The target was a STAS-like domain-containing protein from Lactobacillaceae.

Target sequence: MKKIELSFDSSLRGLVGFSYGKENFKEQVENQVNSNFDEEIEIIFPDNITRIASSFTQGFFNKLISTYGYYDVIKHVTVKTQSDGLTRRVFKGLE

Starting nanobody, numbered sequentially along the chain like the target: QVQLQESGGGLVQPGGSLRLSCAASGRIDSTDLMSWFRQAPGKEREFVAVALSSPRHRFYADSVQGRFTVSRDDAKNTVYLQMNSLKPEDTAVYYCAIRSVLGRFSEYDYWGQGTQVTVSS

Folding the sequences together gives this model.
């Protein structure tokens, strides 16, 4: 399993916006995912992020979902945040 | 701790139908994946179907697509598998499994004991 630790400004608390999500995927994740998407990955949000809007989540995972499908993303991606509740909300935002 | 109990297995002729149920005891989150797997003698356990909370998100192995339907009733903590047009190659022990989105896909948190389905003329 490959771990990808996301980086954001330490003063930032919430992540909002589809385009912002897409930019962060491109900048911080895309080059670490192999072209076959056959490796499990763990995406780690830093503890200062306490809110992740569904718009950000949808933008962030847009490339993976459009390329491989929703189920294959769920099969290969684990998300860690500062709390189990926030992590569940990330996945809920993709439904 | 969650315990899973499958029911509804049995002997059926080719072309027949069966409906499997899996009742879960304990707390289940709506984001948990409720799945069916099967294992035929001498073969590896294989994925059959998965139900996510949204009715739009039902996924199937290619071998059962169009013949099997998975559903879930969160109020009853139950997942179902409607199996139609059964073939001899569907003969297997069928397992219910639940995975949290907090864990890895390969690490299902809970498994049932299995129910035997036999398709034979």

All structures and binding effects described here were predicted by computation, and none was measured.

## Step 1: Val50 to Arg

Val50, in the binder's CDR2, rested against the target's Tyr71. Mutating it to Arg made predicted binding weaker. The variant could not be placed reliably on the target, so its contacts were unknown. The long, positively charged side chain may have been hard to accommodate beside the tyrosine. The starting design remained the incumbent, the best design so far.

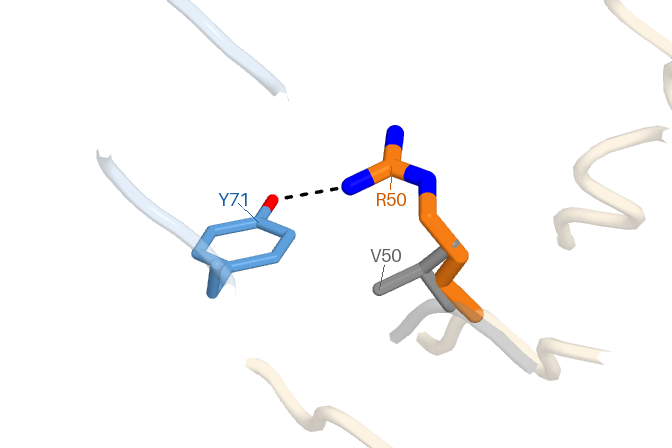
Val50 to Arg beside the target's Tyr71, with the old side chain in gray, the new one in orange and target residues in blue. The close-ups each come from a single predicted structure, whose polar contacts are dashed; the text follows the consensus of the predictions, so the two can differ.

## Step 2: Asp29 to Arg

Asp29 in the binder's CDR1 lay against the target's Arg88 and formed a salt bridge with it. The modeled complex suggested that changing it to Arg loosened binding relative to the incumbent. No dependable binding geometry emerged. The charge reversal probably replaced an attraction with a repulsion between two arginines, and Asp29 was kept.

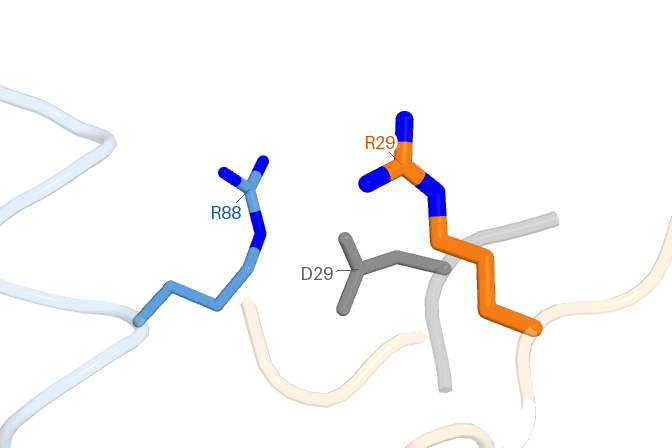
Asp29 to Arg, shown with the target's Arg88.

## Step 3: Leu52 to Thr and Phe59 to Trp

Both mutations fell in the binder's CDR2, where Leu52 touched the target's Tyr70 and Phe59 touched Tyr70 and Tyr71. The predicted interface was likely better than the incumbent's, and both were carried forward.

Thr52 made no lasting contact, while Trp59 met both tyrosines, perhaps benefiting from its broader ring. Elsewhere, the binder's Ser54 reached the target's Glu95, and the binder's Thr31 gained contact with Phe91 but lost a hydrogen bond to Arg88. This step alone could not divide the credit.

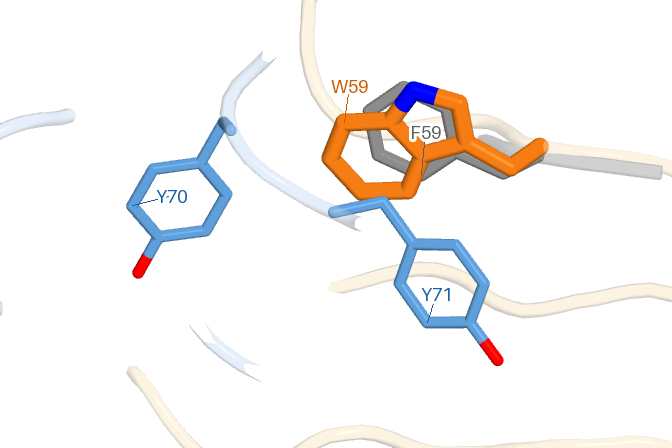
Phe59 to Trp, shown with the target's Tyr70 and Tyr71.

## Step 4: Ser53 to Arg

Ser53 in the binder's CDR2 had no consistent partner on the target. With Arg in its place, computed binding was much weaker, and the mutation was discarded. The model settled on no trustworthy arrangement of the complex. Since the serine had no steady contact to lose, the contacts did not explain the size of the penalty.

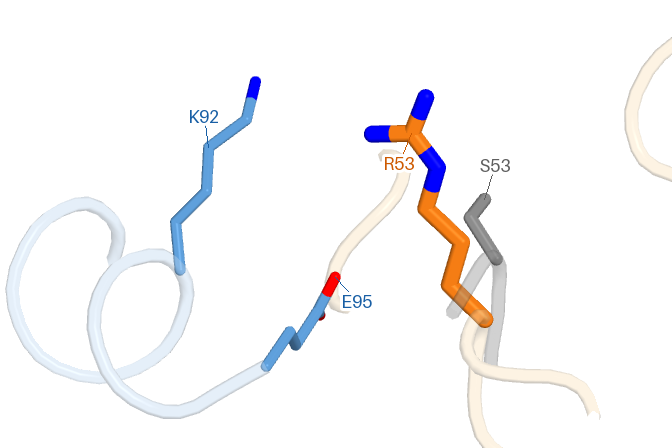
Ser53 to Arg, shown with the target's Lys92 and Glu95.

## Step 5: Thr52 to Leu

The binder's Thr52, which made no steady contact, was returned to Leu while Trp59 stayed in place. The predicted effect on binding was unfavorable, so Thr52 was retained.

Leu52 touched the target's Tyr70 again and the binder's Thr31 recovered its hydrogen bond to Arg88, but the binder's Ser54 lost Glu95. The reversion showed that threonine was itself preferred in this background, possibly because it let the loop sit better against the target.

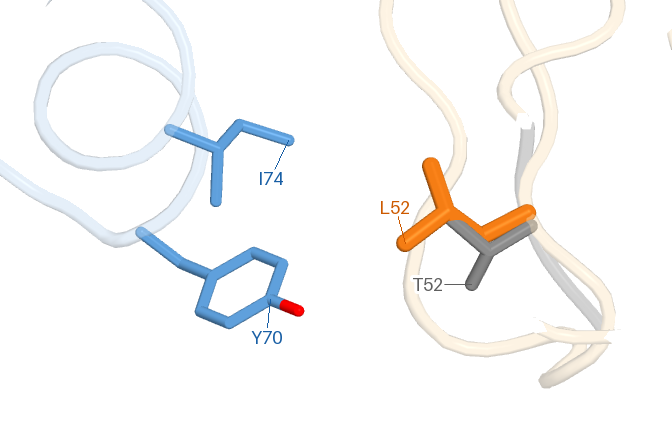
Thr52 to Leu, shown with the target's Tyr70 and Ile74.

## Step 6: Val50 to Ile and Leu102 to Ala

The binder's Val50 touched the target's Tyr71, and Leu102 in CDR3 lay across Asp84, Thr87 and Arg88 on a target helix. Changing them to Ile and Ala, respectively, made predicted binding much weaker, and neither mutation was kept.

The complex was too uncertain for contacts to be read. Alanine would have removed most of the leucine's nonpolar surface, and isoleucine might have crowded Tyr71, but the two effects could not be separated.

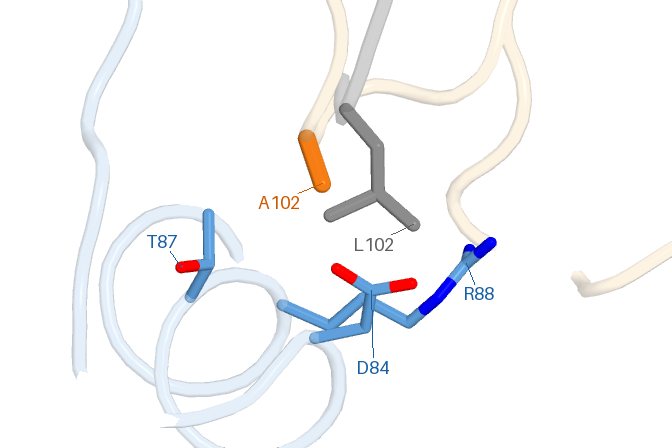
Leu102 to Ala, shown with the target's Asp84, Thr87 and Arg88.

## Step 7: Ser100 to Gln and Phe105 to Glu

In the binder's CDR3, Ser100 was hydrogen-bonded to the target's Arg88, and Phe105 leaned on Glu40 and Lys75. Modeling suggested that Gln100 and Glu105 together greatly loosened binding, and the incumbent stood.

No reliable placement was found. Glutamine may have been too long to reproduce the serine's hydrogen bond, while glutamate replaced an aromatic ring with a negative charge near the target's Glu40. Either could have contributed.

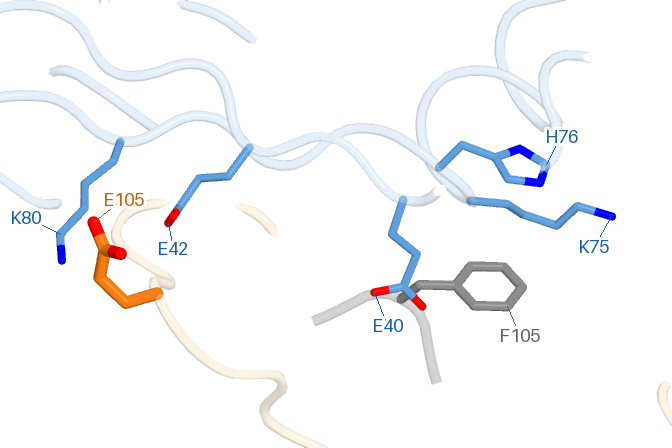
Phe105 to Glu, with the variant laid onto the earlier design's pose and shown with the target's Glu40, Glu42, Lys75, His76 and Lys80.

## Step 8: Val101 to Ile

Val101 in the binder's CDR3, which touched the target's Phe91, was lengthened to Ile. The modeled interface was likely better than the incumbent's, and the variant took its place.

Ile101 kept Phe91 and also reached Ile74. Its additional carbon probably filled space between these hydrophobic residues while preserving valine's branching near the backbone. Nearby, the binder's Arg104 gained a salt bridge with the target's Glu40, and the binder's Phe105 came against Tyr71.

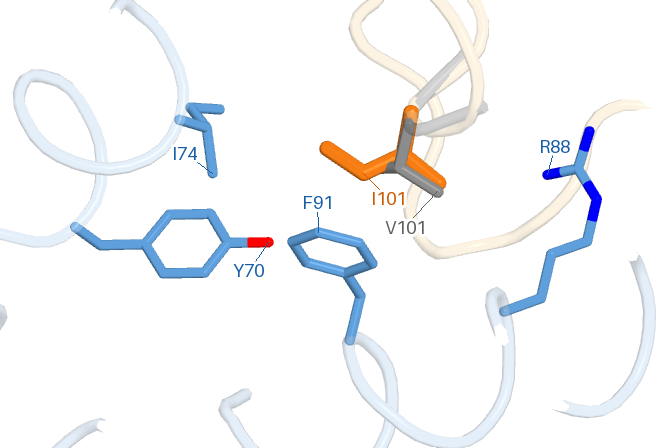
Val101 to Ile, shown with the target's Tyr70, Ile74, Arg88 and Phe91.

## Step 9: Trp59 to Tyr

The binder's Trp59 lay against the target's Tyr70 and Tyr71. Computed binding was weaker with Tyr at this position, so tryptophan stayed.

Tyr59 touched the same pair. The binder's Ser53 gained a hydrogen bond to the target's Glu95, while the binder's Thr31 lost Phe91. With its partners unchanged, the smaller ring may simply have covered them less fully.

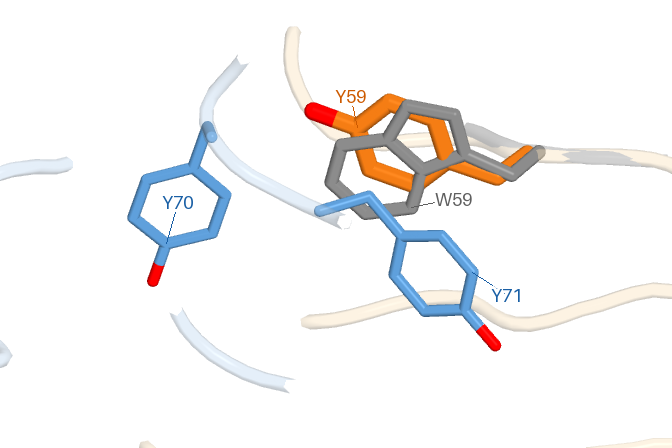
Trp59 to Tyr, shown with the target's Tyr70 and Tyr71.

## Step 10: Thr52 to Leu and Phe105 to Asn

The binder's Thr52 had no regular contact, whereas its Phe105 touched the target's Tyr71 and Lys75. Replacing them with Leu and Asn was predicted to be unfavorable for binding, and both mutations were dropped.

Leu52 reached the target's Ile74, Asn105 held only Lys75, and the binder's Ser54 again lost Glu95. Giving up the aromatic contact with Tyr71 plausibly hurt, although Leu52 had already carried a cost by itself.

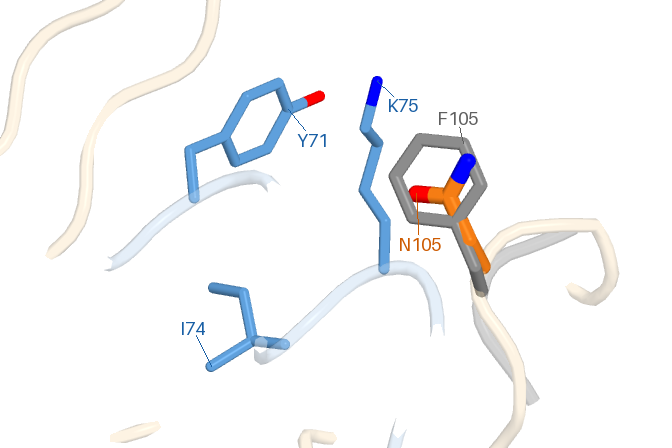
Phe105 to Asn, shown with the target's Tyr71, Ile74 and Lys75.

## Step 11: Ser53 to Arg

The binder's Ser53, still without a steady partner, was changed to Arg in the design that now contained Ile101. The mutation made predicted binding much weaker and was not adopted.

This time contacts could be read, and Arg53 formed a salt bridge with the target's Glu95. The binder's Ser54 lost Glu95, however, and the binder's Thr31 traded contact with Phe91 for closer contact with Arg88. The large side chain may have unsettled its neighbors at a cost that an ion pair could not repay.

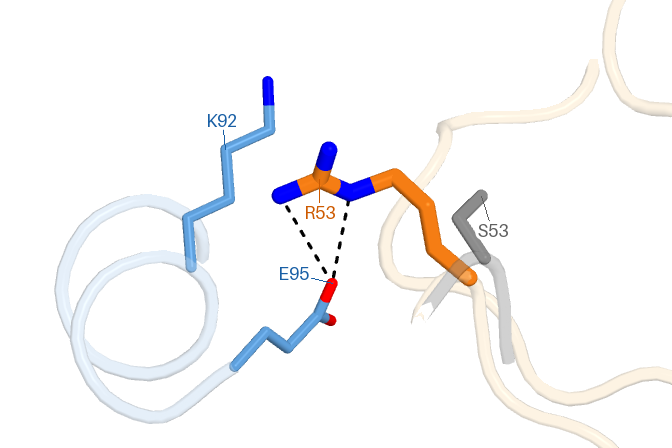
Ser53 to Arg, shown with the target's Lys92 and Glu95.

## Step 12: Trp59 to Tyr and Phe105 to Asn

The binder's Trp59 contacted the target's Tyr70 and Tyr71, and its Phe105 contacted Tyr71 and Lys75. The model suggested that Tyr59 with Asn105 loosened binding greatly, leaving the incumbent unchanged.

Tyr59 kept both tyrosines, but Asn105 only grazed the target's Glu40. The loss exceeded that from Tyr59 alone, which pointed to an added cost from Asn105. A small amide was probably a poor substitute for a ring lying against tyrosine and the hydrocarbon part of lysine.

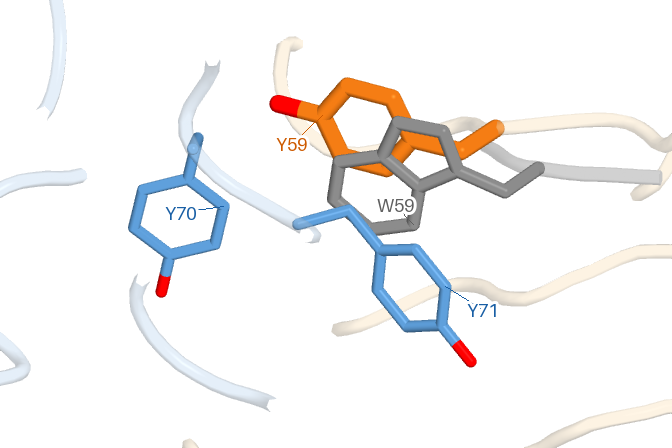
Trp59 to Tyr, shown with the target's Tyr70 and Tyr71.

## Step 13: Thr52 to Leu

The binder's Thr52, which still had no persistent contact, was mutated to Leu alone in the Ile101 background. The predicted interface was likely worse than the incumbent's, and threonine remained.

Leu52 touched both Tyr70 and Ile74 of the target, with no contact lost elsewhere. The contacts therefore did not explain the result, and reaching more of the target was evidently no guarantee of a better fit.

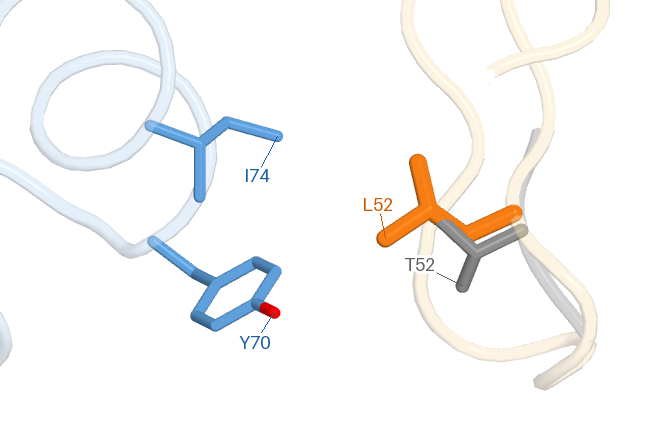
Thr52 to Leu, shown with the target's Tyr70 and Ile74.

## Step 14: Ser53 to Arg and Trp59 to Tyr

The binder's Ser53 lacked a steady contact, and its Trp59 spanned the target's Tyr70 and Tyr71. With Arg53 and Tyr59, computed binding was weaker, and the pair was set aside.

Arg53 touched the target's Lys92 and formed a salt bridge with Glu95, while Tyr59 held only Tyr71. The binder's Thr31 lost Phe91 and its Ile101 lost Ile74, so reduced nonpolar contact was a plausible cause. The contacts did not reveal why the penalty was milder than for Arg53 alone.

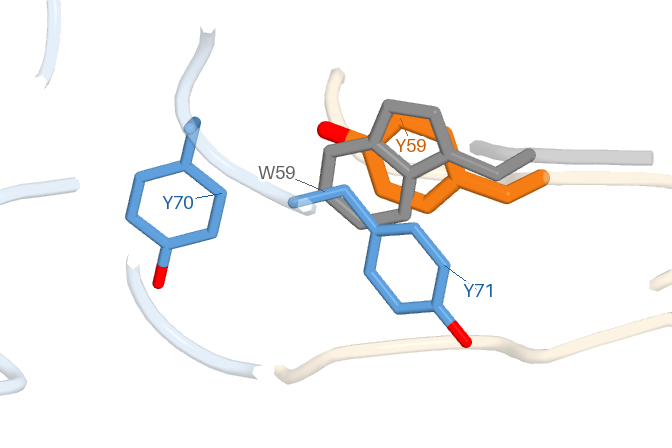
Trp59 to Tyr, shown with the target's Tyr70 and Tyr71.

## Step 15: Val50 to Asp and Arg56 to Lys

In the binder's CDR2, Val50 rested against the target's Tyr71 and Arg56 only brushed Glu95. Changing them to Asp and Lys was predicted to be strongly favorable for binding, and the variant became the incumbent.

Asp50 stayed against Tyr71 and added a hydrogen bond to it, while Lys56 remained marginal. The binder's Phe105 also gained contact with the target's Ile74. A short carboxylate is well suited to accept a hydrogen bond from a tyrosine hydroxyl, which offered a plausible explanation, but neither mutation was tested alone.

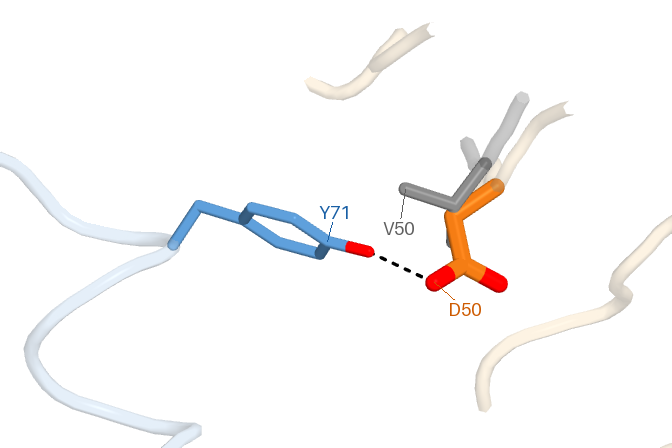
Val50 to Asp, shown with the target's Tyr71.

## Step 16: Thr31 to Ser and Ser54 to His

Thr31 in the binder's CDR1 was hydrogen-bonded to the target's Arg88 and touched Phe91 and Lys92, while Ser54 in CDR2 touched Glu95. Ser31 and His54 together made predicted binding weaker and were not retained.

Ser31 left the threonine's partners and formed a hydrogen bond to Glu95, which His54 also touched. Threonine's methyl group may have helped seat it against the target helix, though the histidine could have shared the blame.

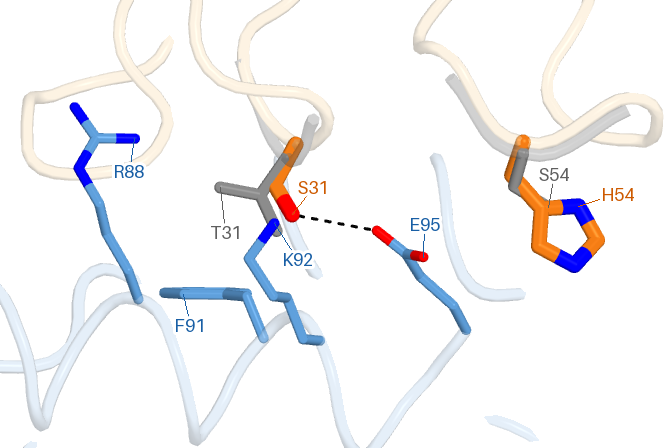
Thr31 to Ser and Ser54 to His, shown with the target's Arg88, Phe91, Lys92 and Glu95.

## Step 17: Trp59 to Phe and Leu102 to Ile

The binder's Trp59 met the target's Tyr70 and Tyr71, and its Leu102 met Asp84, Thr87 and Arg88. Modeling suggested that Phe59 with Ile102 greatly loosened binding, so the incumbent was kept.

The position of the binder could not be established. Both mutations were chemically conservative, but one shrank a ring and the other moved a branch point toward the backbone. Shape may thus have mattered as much as hydrophobicity at one or both sites.

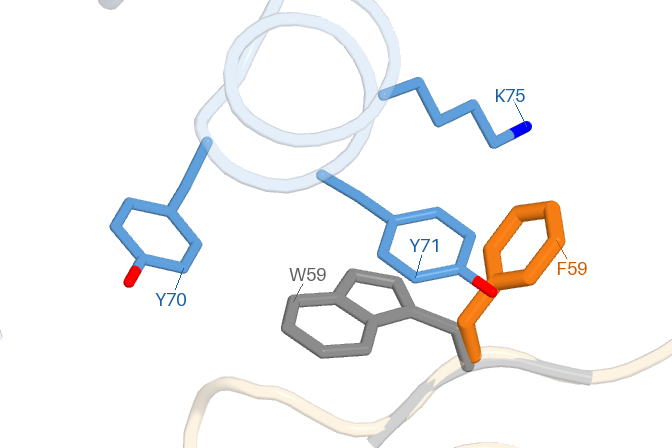
Trp59 to Phe, with the variant laid onto the earlier design's pose and shown with the target's Tyr70, Tyr71 and Lys75.

## Step 18: Ser54 to Lys

The binder's Ser54, which touched the target's Glu95, was mutated to Lys. The predicted interface was likely worse than the incumbent's, and serine was kept.

Lys54 touched Glu95 and formed a hydrogen bond to its backbone, but no salt bridge. The contacts gave no clear reason for the loss, although restraining a long, flexible side chain may have cost more than the bond returned.

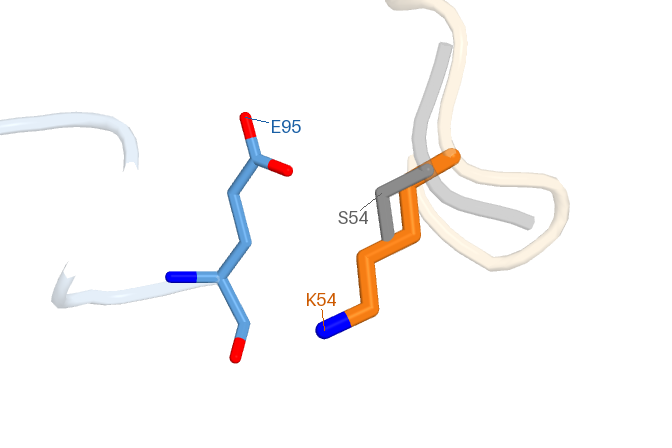
Ser54 to Lys, shown with the target's Glu95.

## The final design and the target's preferences

The best design overall came from step 15 and carried Val50 to Asp, Leu52 to Thr, Arg56 to Lys, Phe59 to Trp and Val101 to Ile. Its interface was modeled with confidence, and its predicted binding was far better than that of the starting nanobody.

Final sequence: QVQLQESGGGLVQPGGSLRLSCAASGRIDSTDLMSWFRQAPGKEREFVADATSSPKHRWYADSVQGRFTVSRDDAKNTVYLQMNSLKPEDTAVYYCAIRSILGRFSEYDYWGQGTQVTVSS

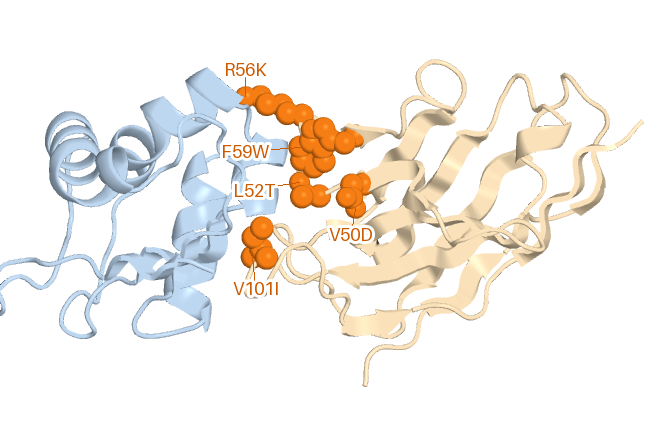
The whole final complex, with the target in pale blue, the binder in pale orange and the side chains that differ from the start as orange spheres.

The predictions favored aromatic and aliphatic coverage of the target's helices. On the binder, this meant Trp59 against the target's Tyr70 and Tyr71, Ile101 against Ile74 and Phe91, and Phe105 against Tyr71, Ile74 and Lys75. The binder's Leu102 against Asp84, Thr87 and Arg88 also appeared worth preserving, although it was only changed in combination.

The favored polar contacts came from the binder's acidic Asp29 and Asp32 and its Thr31 at the target's Arg88, and from its Arg104 at Glu40. The binder's Asp50, introduced together with Lys56, supplied a hydrogen-bond partner for Tyr71.

Small hydroxyl-bearing side chains were preferred at binder positions 52, 53 and 54. The predictions argued against arginine at 29, 50 or 53, leucine at 52, lysine at 54, a smaller ring at 59 and, from paired mutations, a polar replacement at 105. In particular, they did not reward reaching for the target's Glu95 with a long basic side chain, even when a new bond formed.